# Mutating an antibody Fv against an Azospirillum carrier domain

The starting design is an antibody Fv set against a carrier domain-containing protein from an unclassified Azospirillum. All structures and binding outcomes here are computed, not measured.

Target: MAVIRQVEAAIRTALFDPDILVDEQTTAADVDGWDSLSHVRIILEIEKRLGISIDGSEASYVKTVGELVDLIGRILSRSGKVIQR

Starting design: VH: QVQLVESGGGVVQPGRSLRLSCAASGFTFSSTLMHWVRQAPGKGLEWVAVISSRGSLKYYADSVKGRFTISRDNSKNTLYLQMNSLRAEDTAVYYCARADYSKSFIPGGLDIWGQGTMVTVSS VL: DIQMTQSPSTLSASVGDRVTITCRASQSVYFFLAWYQQKPGKAPKLLIYKASTLQSGVPLRFSGSGSGTEFTLTISSLQPDDFATYYCQQDLERWTFGQGTKVEIK

Here is the predicted structure of the unmutated complex.
């Protein structure tokens, strides 16, 4: 499954909203309920789904879902995992 | 010229109401989280309320929940605080403040504050 | 609510001193911690956000450190402009402030 779809699934799970849709340009401000606390939950859900560790502070500095996907892709690449868009 | 200006403070009796306004200029108001923070004379800062950029999510301190309502009008670049059933302990300078999304996915502080407006609740 | 406890409540110091203020949270706030400076009659000014990131325009003598439940604001060499009251604030949820630390001239 593409990384962006895994991120979308994590957001849906963390915010209890199965109807959330994201694209590469989506910001946290575009998604009601994405605040400091839910951000922690979203990152934890992504870590669980992908079996990776994400620096939460570094993740907080990206501006879009696309940039978050790029960060995750770099982490996956360092671990030798195959990256699917 | 990034600026926040509060207004609407004054002296009122307990049980009365006031509405505070906060006029924003010099930035994209509709892309910000907005807060109210108060400070009683000689005391520390107390967070009061926050509203999301689109106004759909609102959170309040327990001390004001049920009595205060935060709102915004993005077409007028204005933040509001409706204060009902005022009590003596609500006496404070009230600040509006911005959390800036322009540099990060989750803003980490209140980077712009207004000058404050004084609310005095006394008999 | 997450309680934020600052120490000391008041600190006397001289120009040139290294000043350290601590802030302790009653539960983990991760890196969601900000520091503010306030002078009498003025609005607070943001110094540090996300525990350790210096706000634009803030002098480099200010630094922040910590994560989880314990955080520190350091002024490496105190200047006359730094006599003020300092507040920490967690911004994970419900945005509570510490009680403040007043830095006074010795």
């Amino acid at each position: 499954m593409a990384v962006i779809r895994q991120v979308e699934a994590a957001i849906r799970t963390a915010l209890f909203d199965p109807d959330i849709l994201v694209d590469e340009q989506t910001t946290a401000a575009d998604v009601d309920g994405w605040d400091s606390l839910s951000h922690v939950r979203i990152i934890l859900e992504i870590e669980k789904r992908l079996g990776i560790s994400i620096d939460g502070s570094e993740a907080s500095y990206v501006k879009t879902v696309g940039e978050l996907v790029d960060l995750i892709g770099r982490i996956l690449s360092r671990s030798g995992k195959v990256i699917q868009r | 010229q990034v600026q926040l200006v509060e207004s609407g403070g004054g002296v009122v009796q307990p049980g009365r109401s006031l509405r505070l306004s906060c006029a924003a200029s010099g930035f994209t108001f509709s892309s910000t989280l907005m807060h109210w923070v108060r400070q009683a004379p000689g005391k520390g800062l107390e967070w009061v309320a926050v509203i999301s950029s689109r106004g759909s999510l609102k959170y309040y301190a327990d001390s004001v929940k049920g009595r205060f309502t935060i709102s915004r009008d993005n077409s007028k670049n204005t933040l509001y605080l409706q204060m009902n059933s005022l009590r003596a302990e609500d006496t404070a300078v009230y600040y509006c403040a911005r959390a800036d999304y322009s540099k990060s996915f989750i803003p980490g502080g209140l980077d712009i504050w207004g000058q404050g407006t004084m609310v005095t609740v006394s008999s | 609510d997450i309680q934020m406890t600052q120490s000391p409540s008041t600190l006397s110091a001289s120009v040139g001193d290294r000043v350290t203020i601590t802030c302790r949270a009653s539960q983990s706030v991760y890196f969601f911690l900000a520091w503010y400076q306030q002078k009498p009659g003025k609005a607070p000014k943001l110094l540090i956000y996300k525990a350790s990131t210096l706000q634009s325009g803030v002098p480099l003598r200010f630094s922040g450190s910590g994560s989880g439940t314990e955080f520190t604001l350091t002024i490496s060499s105190l200047q006359p402009d730094d006599f003020a009251t300092y507040y920490c604030q967690q911004d994970l949820e419900r945005w509570t402030f510490g009680q403040g630390t007043k830095v006074e001239i010795k």

Numbering is sequential along each chain. In CDR-H3, heavy Phe105 nestles among target Ala28, Trp34, Val62 and their neighbours, while its backbone and that of heavy Ile106 hydrogen bond to the target's backbone. In CDR-H2, heavy Arg54 forms a salt bridge with target Asp30. The light chain covers target Ser36, Leu37, Val40, Ser60 and Tyr61.

## Round 1: heavy S56Y, light L92I

After these mutations, the binder is predicted to hold the target far more loosely than the running best does. Heavy Ser56 hydrogen bonds to target Asp32, and light Leu92 (CDR-L3) rests against target Ser36 and Leu37. The variant cannot be placed reliably; tyrosine's bulk or isoleucine's branching may disturb these contacts.

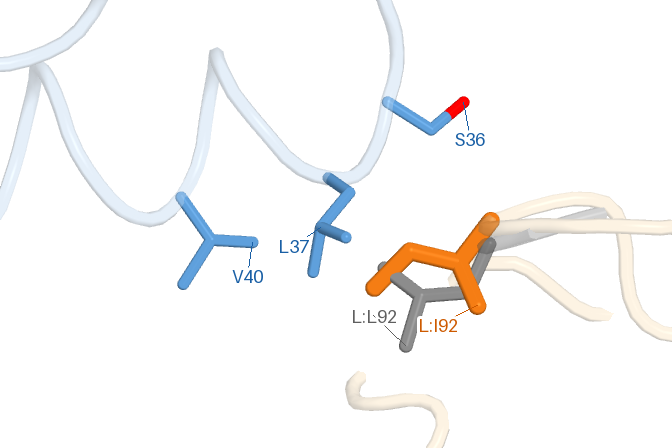
Light L92I overlaid on the earlier pose near target Ser36, Leu37 and Val40, with the old side chain gray, the new orange and the target blue. Dashes in these pictures mark polar contacts in a single prediction; the description keeps to bonds found in a majority of the models.

## Round 2: heavy L57S, heavy F105N

This pair seems highly unfavorable to predicted binding, and its pose is uncertain. Heavy Leu57 covers target Gly33, and heavy Phe105 fills a largely nonpolar pocket. Smaller polar replacements plausibly sacrifice that burial.

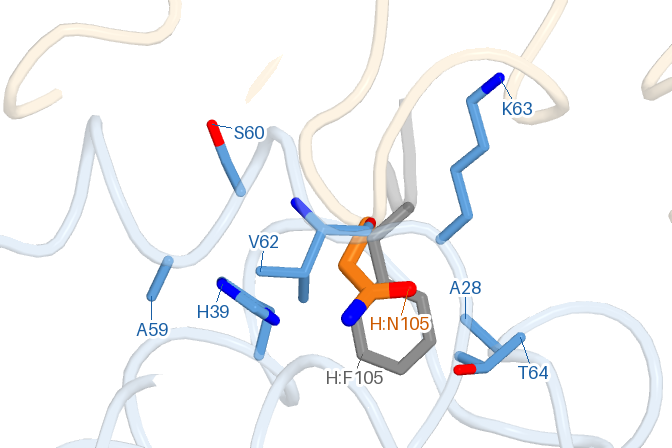
Heavy F105N overlaid on the earlier pose near target Ala28, His39 and Val62.

## Round 3: heavy F105M, light D91N

If these mutations are made, predicted binding is poorer. Methionine keeps the pocket residue hydrophobic, and light Asp91 bonds to target Ser36 through its backbone, which asparagine retains. With no dependable pose, the loss goes unexplained.

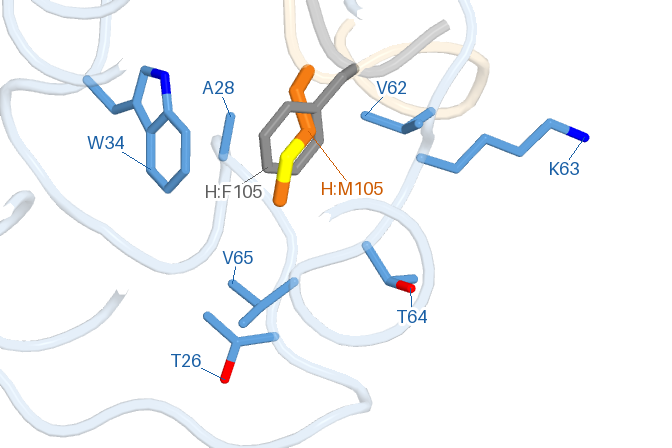
Heavy F105M near target Ala28, Trp34 and Val62.

## Round 4: heavy R54K, heavy K103D, heavy F105L, light L92A

With these four, the modelled grip is much looser and no clear pose emerges. Heavy K103D reverses a charge beside target Tyr61 and Lys63, light L92A trims the side chain against target Leu37, and the salt bridge and pocket residues both change. No single cause can be isolated.

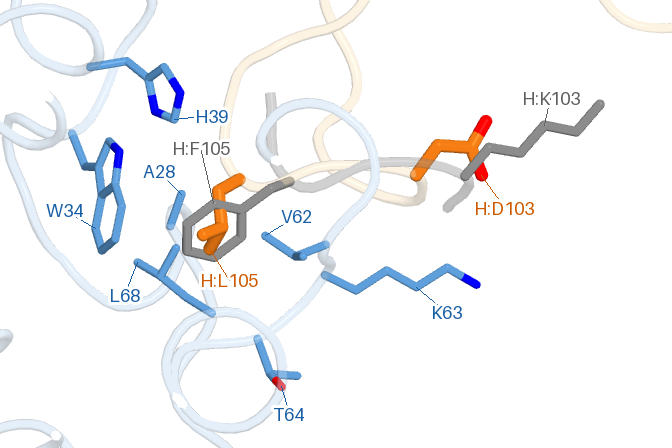
Heavy F105L and K103D with target Trp34, Val62 and Lys63.

## Round 5: heavy S52P, heavy Y59P, light F32Y, light Y49K

This set appears very unfavorable to computed binding, leaving the pose unresolved. Light Phe32 (CDR-L1) lies against target Ser36, while the other three only skim the target. Two prolines may distort CDR-H2.

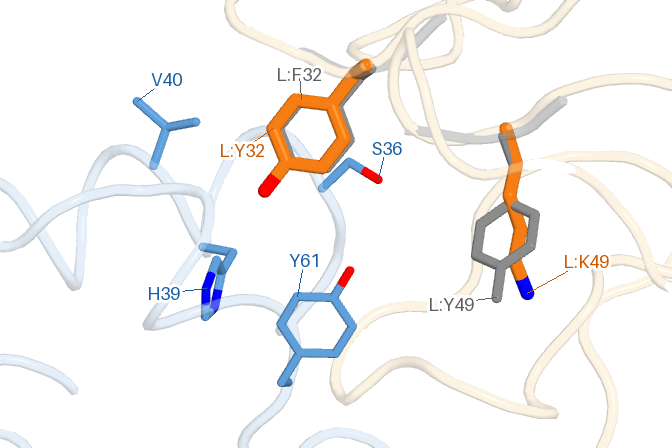
Light F32Y and Y49K with target Ser36, Val40 and Tyr61.

## Round 6: heavy S52A, heavy S104L, heavy F105V

Binding is expected to be much poorer with these three, and no pose is convincing. Valine may be too short for the pocket, and leucine may crowd target Tyr61, which heavy Ser104 touches.

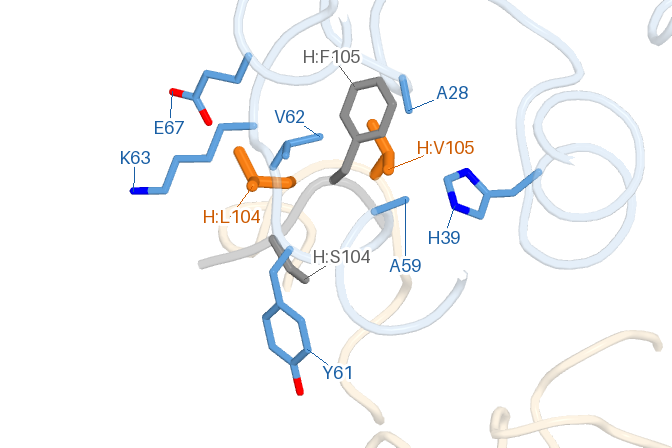
Heavy F105V and S104L overlaid on the earlier pose near target Ala28, Tyr61 and Val62.

## Round 7: heavy S53T, heavy L57V, heavy F105Y

After these mutations, the predicted hold is far weaker, with no settled pose. Tyrosine could bury an unpaired hydroxyl in the pocket, and valine shortens the reach toward target Gly33.

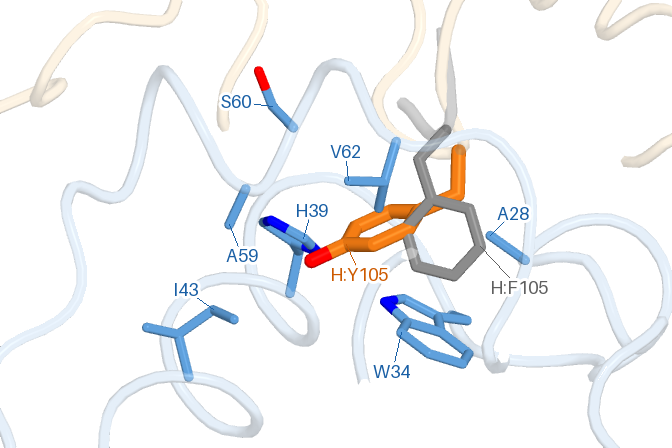
Heavy F105Y overlaid on the earlier pose near target Trp34, His39 and Val62.

## Round 8: heavy I106W, light L92W

The two tryptophans look strongly unfavorable to predicted binding, and the placement is unreliable. Both original side chains touch target Ser36, so large rings may overcrowd it. The starting design remains the running best.

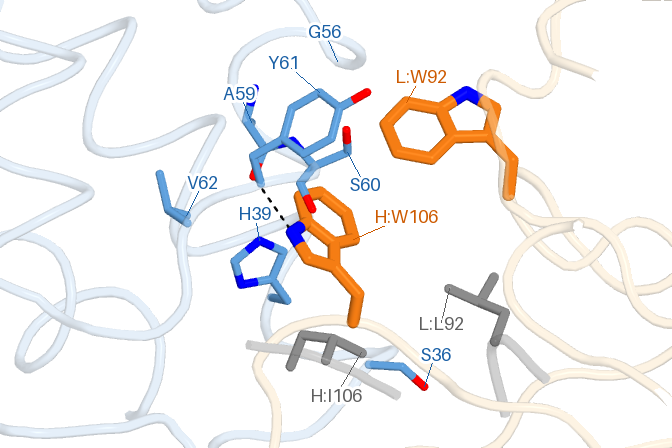
Heavy I106W and light L92W with target Ser36, His39 and Ser60.

## Round 9: heavy S53R, heavy R54K, heavy F105L, light E93S

If these four are made, binding is predicted to improve, and all carry forward. Heavy Ser53 only grazes target Ala29, whereas arginine hydrogen bonds to the backbone of target Ala28, Val31, Asp32 and Trp34. Its several donors suit this stretch's carbonyls.

Heavy Lys54 loses the salt bridge but gains a backbone bond to target Asp32. Heavy Leu105 touches fewer pocket residues yet keeps its backbone bonds, and light Ser93 stays peripheral. R54K and F105L also appear in round 4, so the accompanying mutations evidently matter.

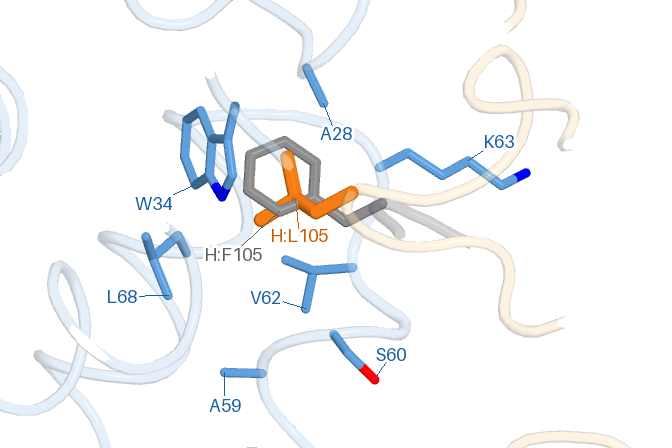
Heavy F105L among target Ala28, Trp34 and Val62.

## Round 10: heavy I106L, light F32Y

With this pair, the modelled hold is far looser than the running best's, and the pose is doubtful. Heavy Ile106 meets target Asp35, His39 and Ser60; light Phe32 meets target Ser36 and Val40. Shifted branching or an added hydroxyl may spoil a snug fit.

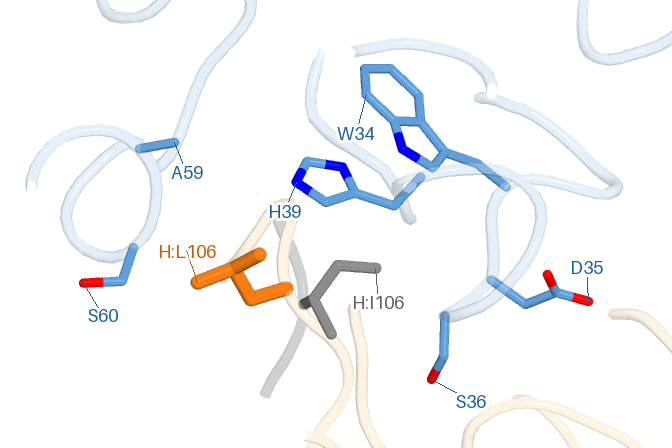
Heavy I106L near target Asp35, His39 and Ser60.

## Round 11: heavy P107S, light W95Y

These mutations seem favorable to predicted binding and join the running best. Neither original residue steadily touches the target; heavy Ser107 now brushes target Ser36, and light Tyr95 target Asp35. Heavy Leu105 gains a backbone bond to target Trp34 and contact with Thr27 and Lys63, though heavy Ser56, Ser104 and Ile106 each lose an interaction. Removing proline may let CDR-H3 reseat.

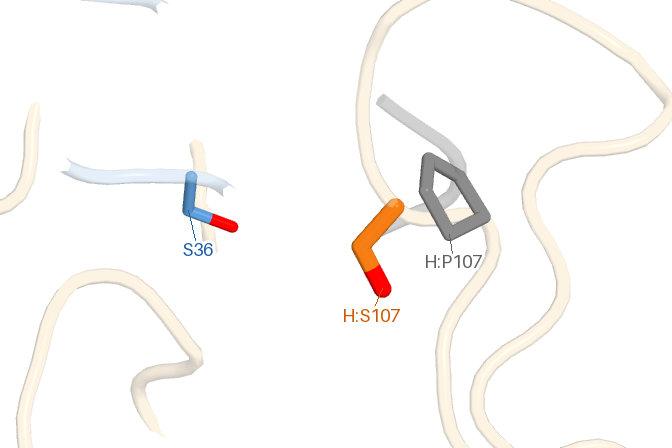
Heavy P107S beside target Ser36.

## Round 12: heavy K103D, heavy L105M, light Y95A

Binding is likely to be far poorer with these three, by the prediction. Heavy Met105 still occupies the pocket but lacks leucine's backbone bond to target Trp34, and heavy Arg53 loses bonds to target Val31 and Asp32. Light Ala95 withdraws from target Asp35, while heavy Asp103 stays marginal. The lost bonds may outweigh gains at heavy Ser56, heavy Leu57 and light Leu92.

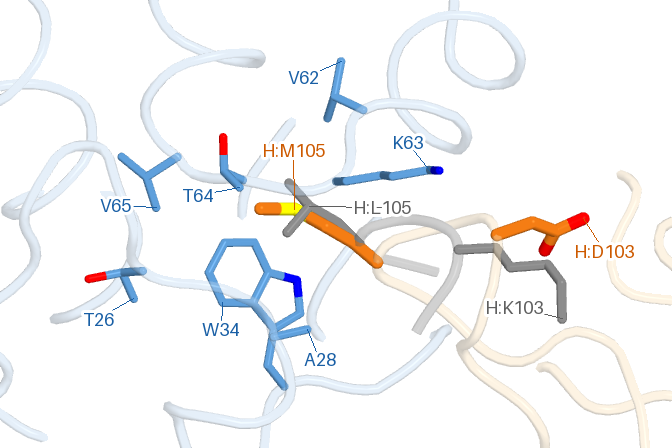
Heavy L105M and K103D with target Trp34, Val62 and Lys63.

## Round 13: heavy Y59Q, heavy L105H

After this pair, the computed grip is much weaker and the pose indeterminate. Heavy Tyr59 only skirts target Asp35, so a polar histidine in the nonpolar pocket is the likelier cause.

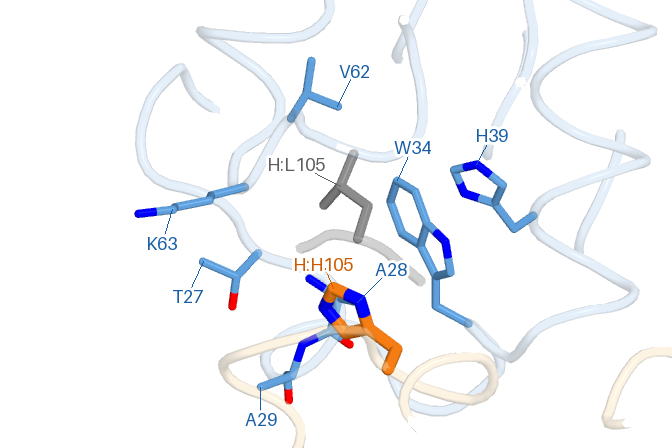
Heavy L105H overlaid on the earlier pose near target Ala28, Trp34 and Val62.

## Round 14: heavy L33D, heavy G55P, light R94G

This trio appears favorable to predicted binding and is kept. Heavy Ser56 regains a backbone bond to target Asp32 and heavy Tyr101 meets target Ala29, but heavy Arg53 and Leu105 each lose a bond. Heavy Asp33 (CDR-H1) brings a like charge near target Asp32, heavy Pro55 hardly contacts it, and light Gly94 makes no lasting contact. The contacts do not explain the gain.

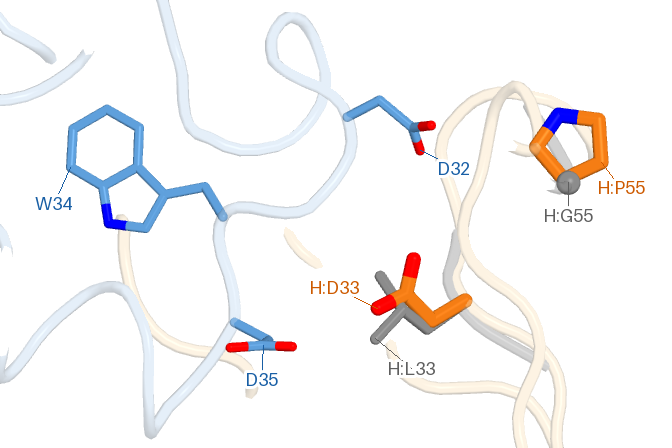
Heavy L33D and G55P with target Asp32, Trp34 and Asp35.

## Round 15: light T53N, light L92N

If this pair is made, predicted binding is much poorer, with no trustworthy pose. Light Thr53 (CDR-L2) sits at the edge of target Tyr61. Light Leu92 covers target Leu37, a contact that probably depends on leucine's shape as well as its hydrophobicity.

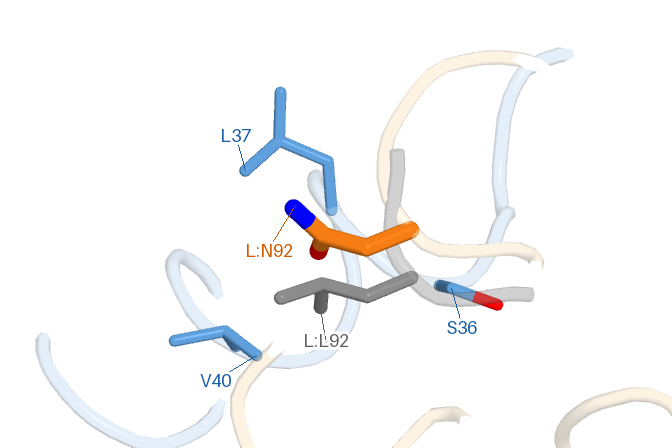
Light L92N near target Ser36, Leu37 and Val40.

## Round 16: heavy P55R, heavy I106V

After these mutations, the binder is predicted to hold on more tightly than the running best, and both are kept. Heavy Ile106 touches target Asp35 and His39; the smaller valine meets target Ser36, His39 and Ser60, restoring the backbone bond to Ser60. Heavy Arg55 only grazes target Asp32, though its charge may help. Their contributions cannot be separated.

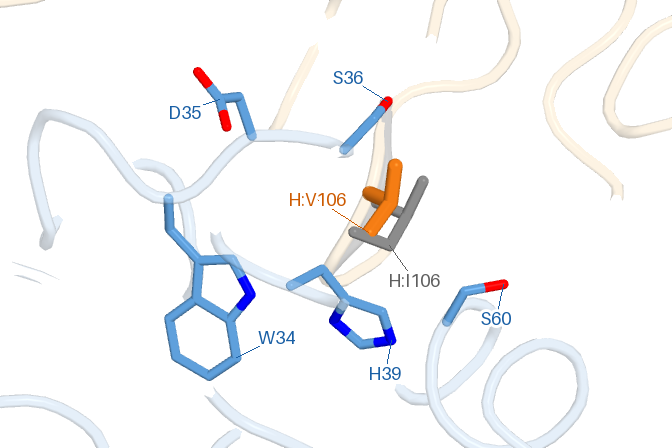
Heavy I106V among target Ser36, His39 and Ser60.

## The resulting design

The round 16 design is the overall best, with a confidently modelled interface and far better predicted binding than the start.

Final design: VH: QVQLVESGGGVVQPGRSLRLSCAASGFTFSSTDMHWVRQAPGKGLEWVAVISRKRSLKYYADSVKGRFTISRDNSKNTLYLQMNSLRAEDTAVYYCARADYSKSLVSGGLDIWGQGTMVTVSS VL: DIQMTQSPSTLSASVGDRVTITCRASQSVYFFLAWYQQKPGKAPKLLIYKASTLQSGVPLRFSGSGSGTEFTLTISSLQPDDFATYYCQQDLSGYTFGQGTKVEIK

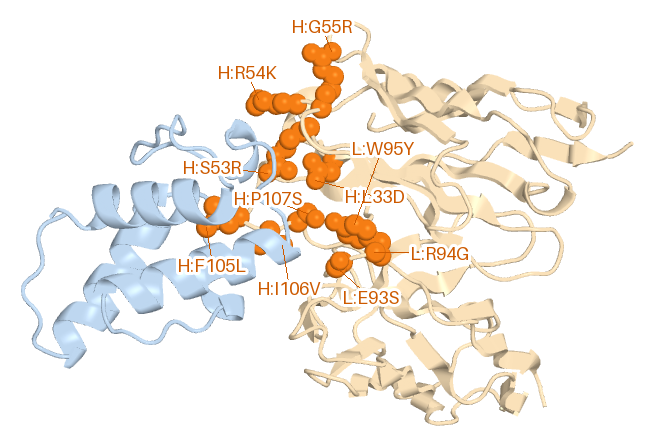
The final complex, with the target pale blue, the binder pale orange and side chains that differ from the start as orange spheres.

## What this target wants

The predictions favor a hydrophobic anchor at heavy 105, leucine in the best design, seated among target Ala28, Trp34 and Val62. A compact, beta-branched residue suits heavy 106, with the CDR-H3 backbone bonding to target Ser60 and Val62. Around target Asp32, they favor CDR-H2 hydrogen bond donors: heavy Ser52, Arg53 and Ser56, alongside Lys54. Light Tyr30, Phe31, Phe32 and Leu92 supply aromatic and aliphatic cover for target Leu37, Val40 and Ser60 and the surface around them.

The predictions discourage polar residues at heavy 105, tryptophan or leucine at heavy 106, heavy K103D, light F32Y and replacing light Leu92. Each appears only alongside other mutations, so these cautions are inferences.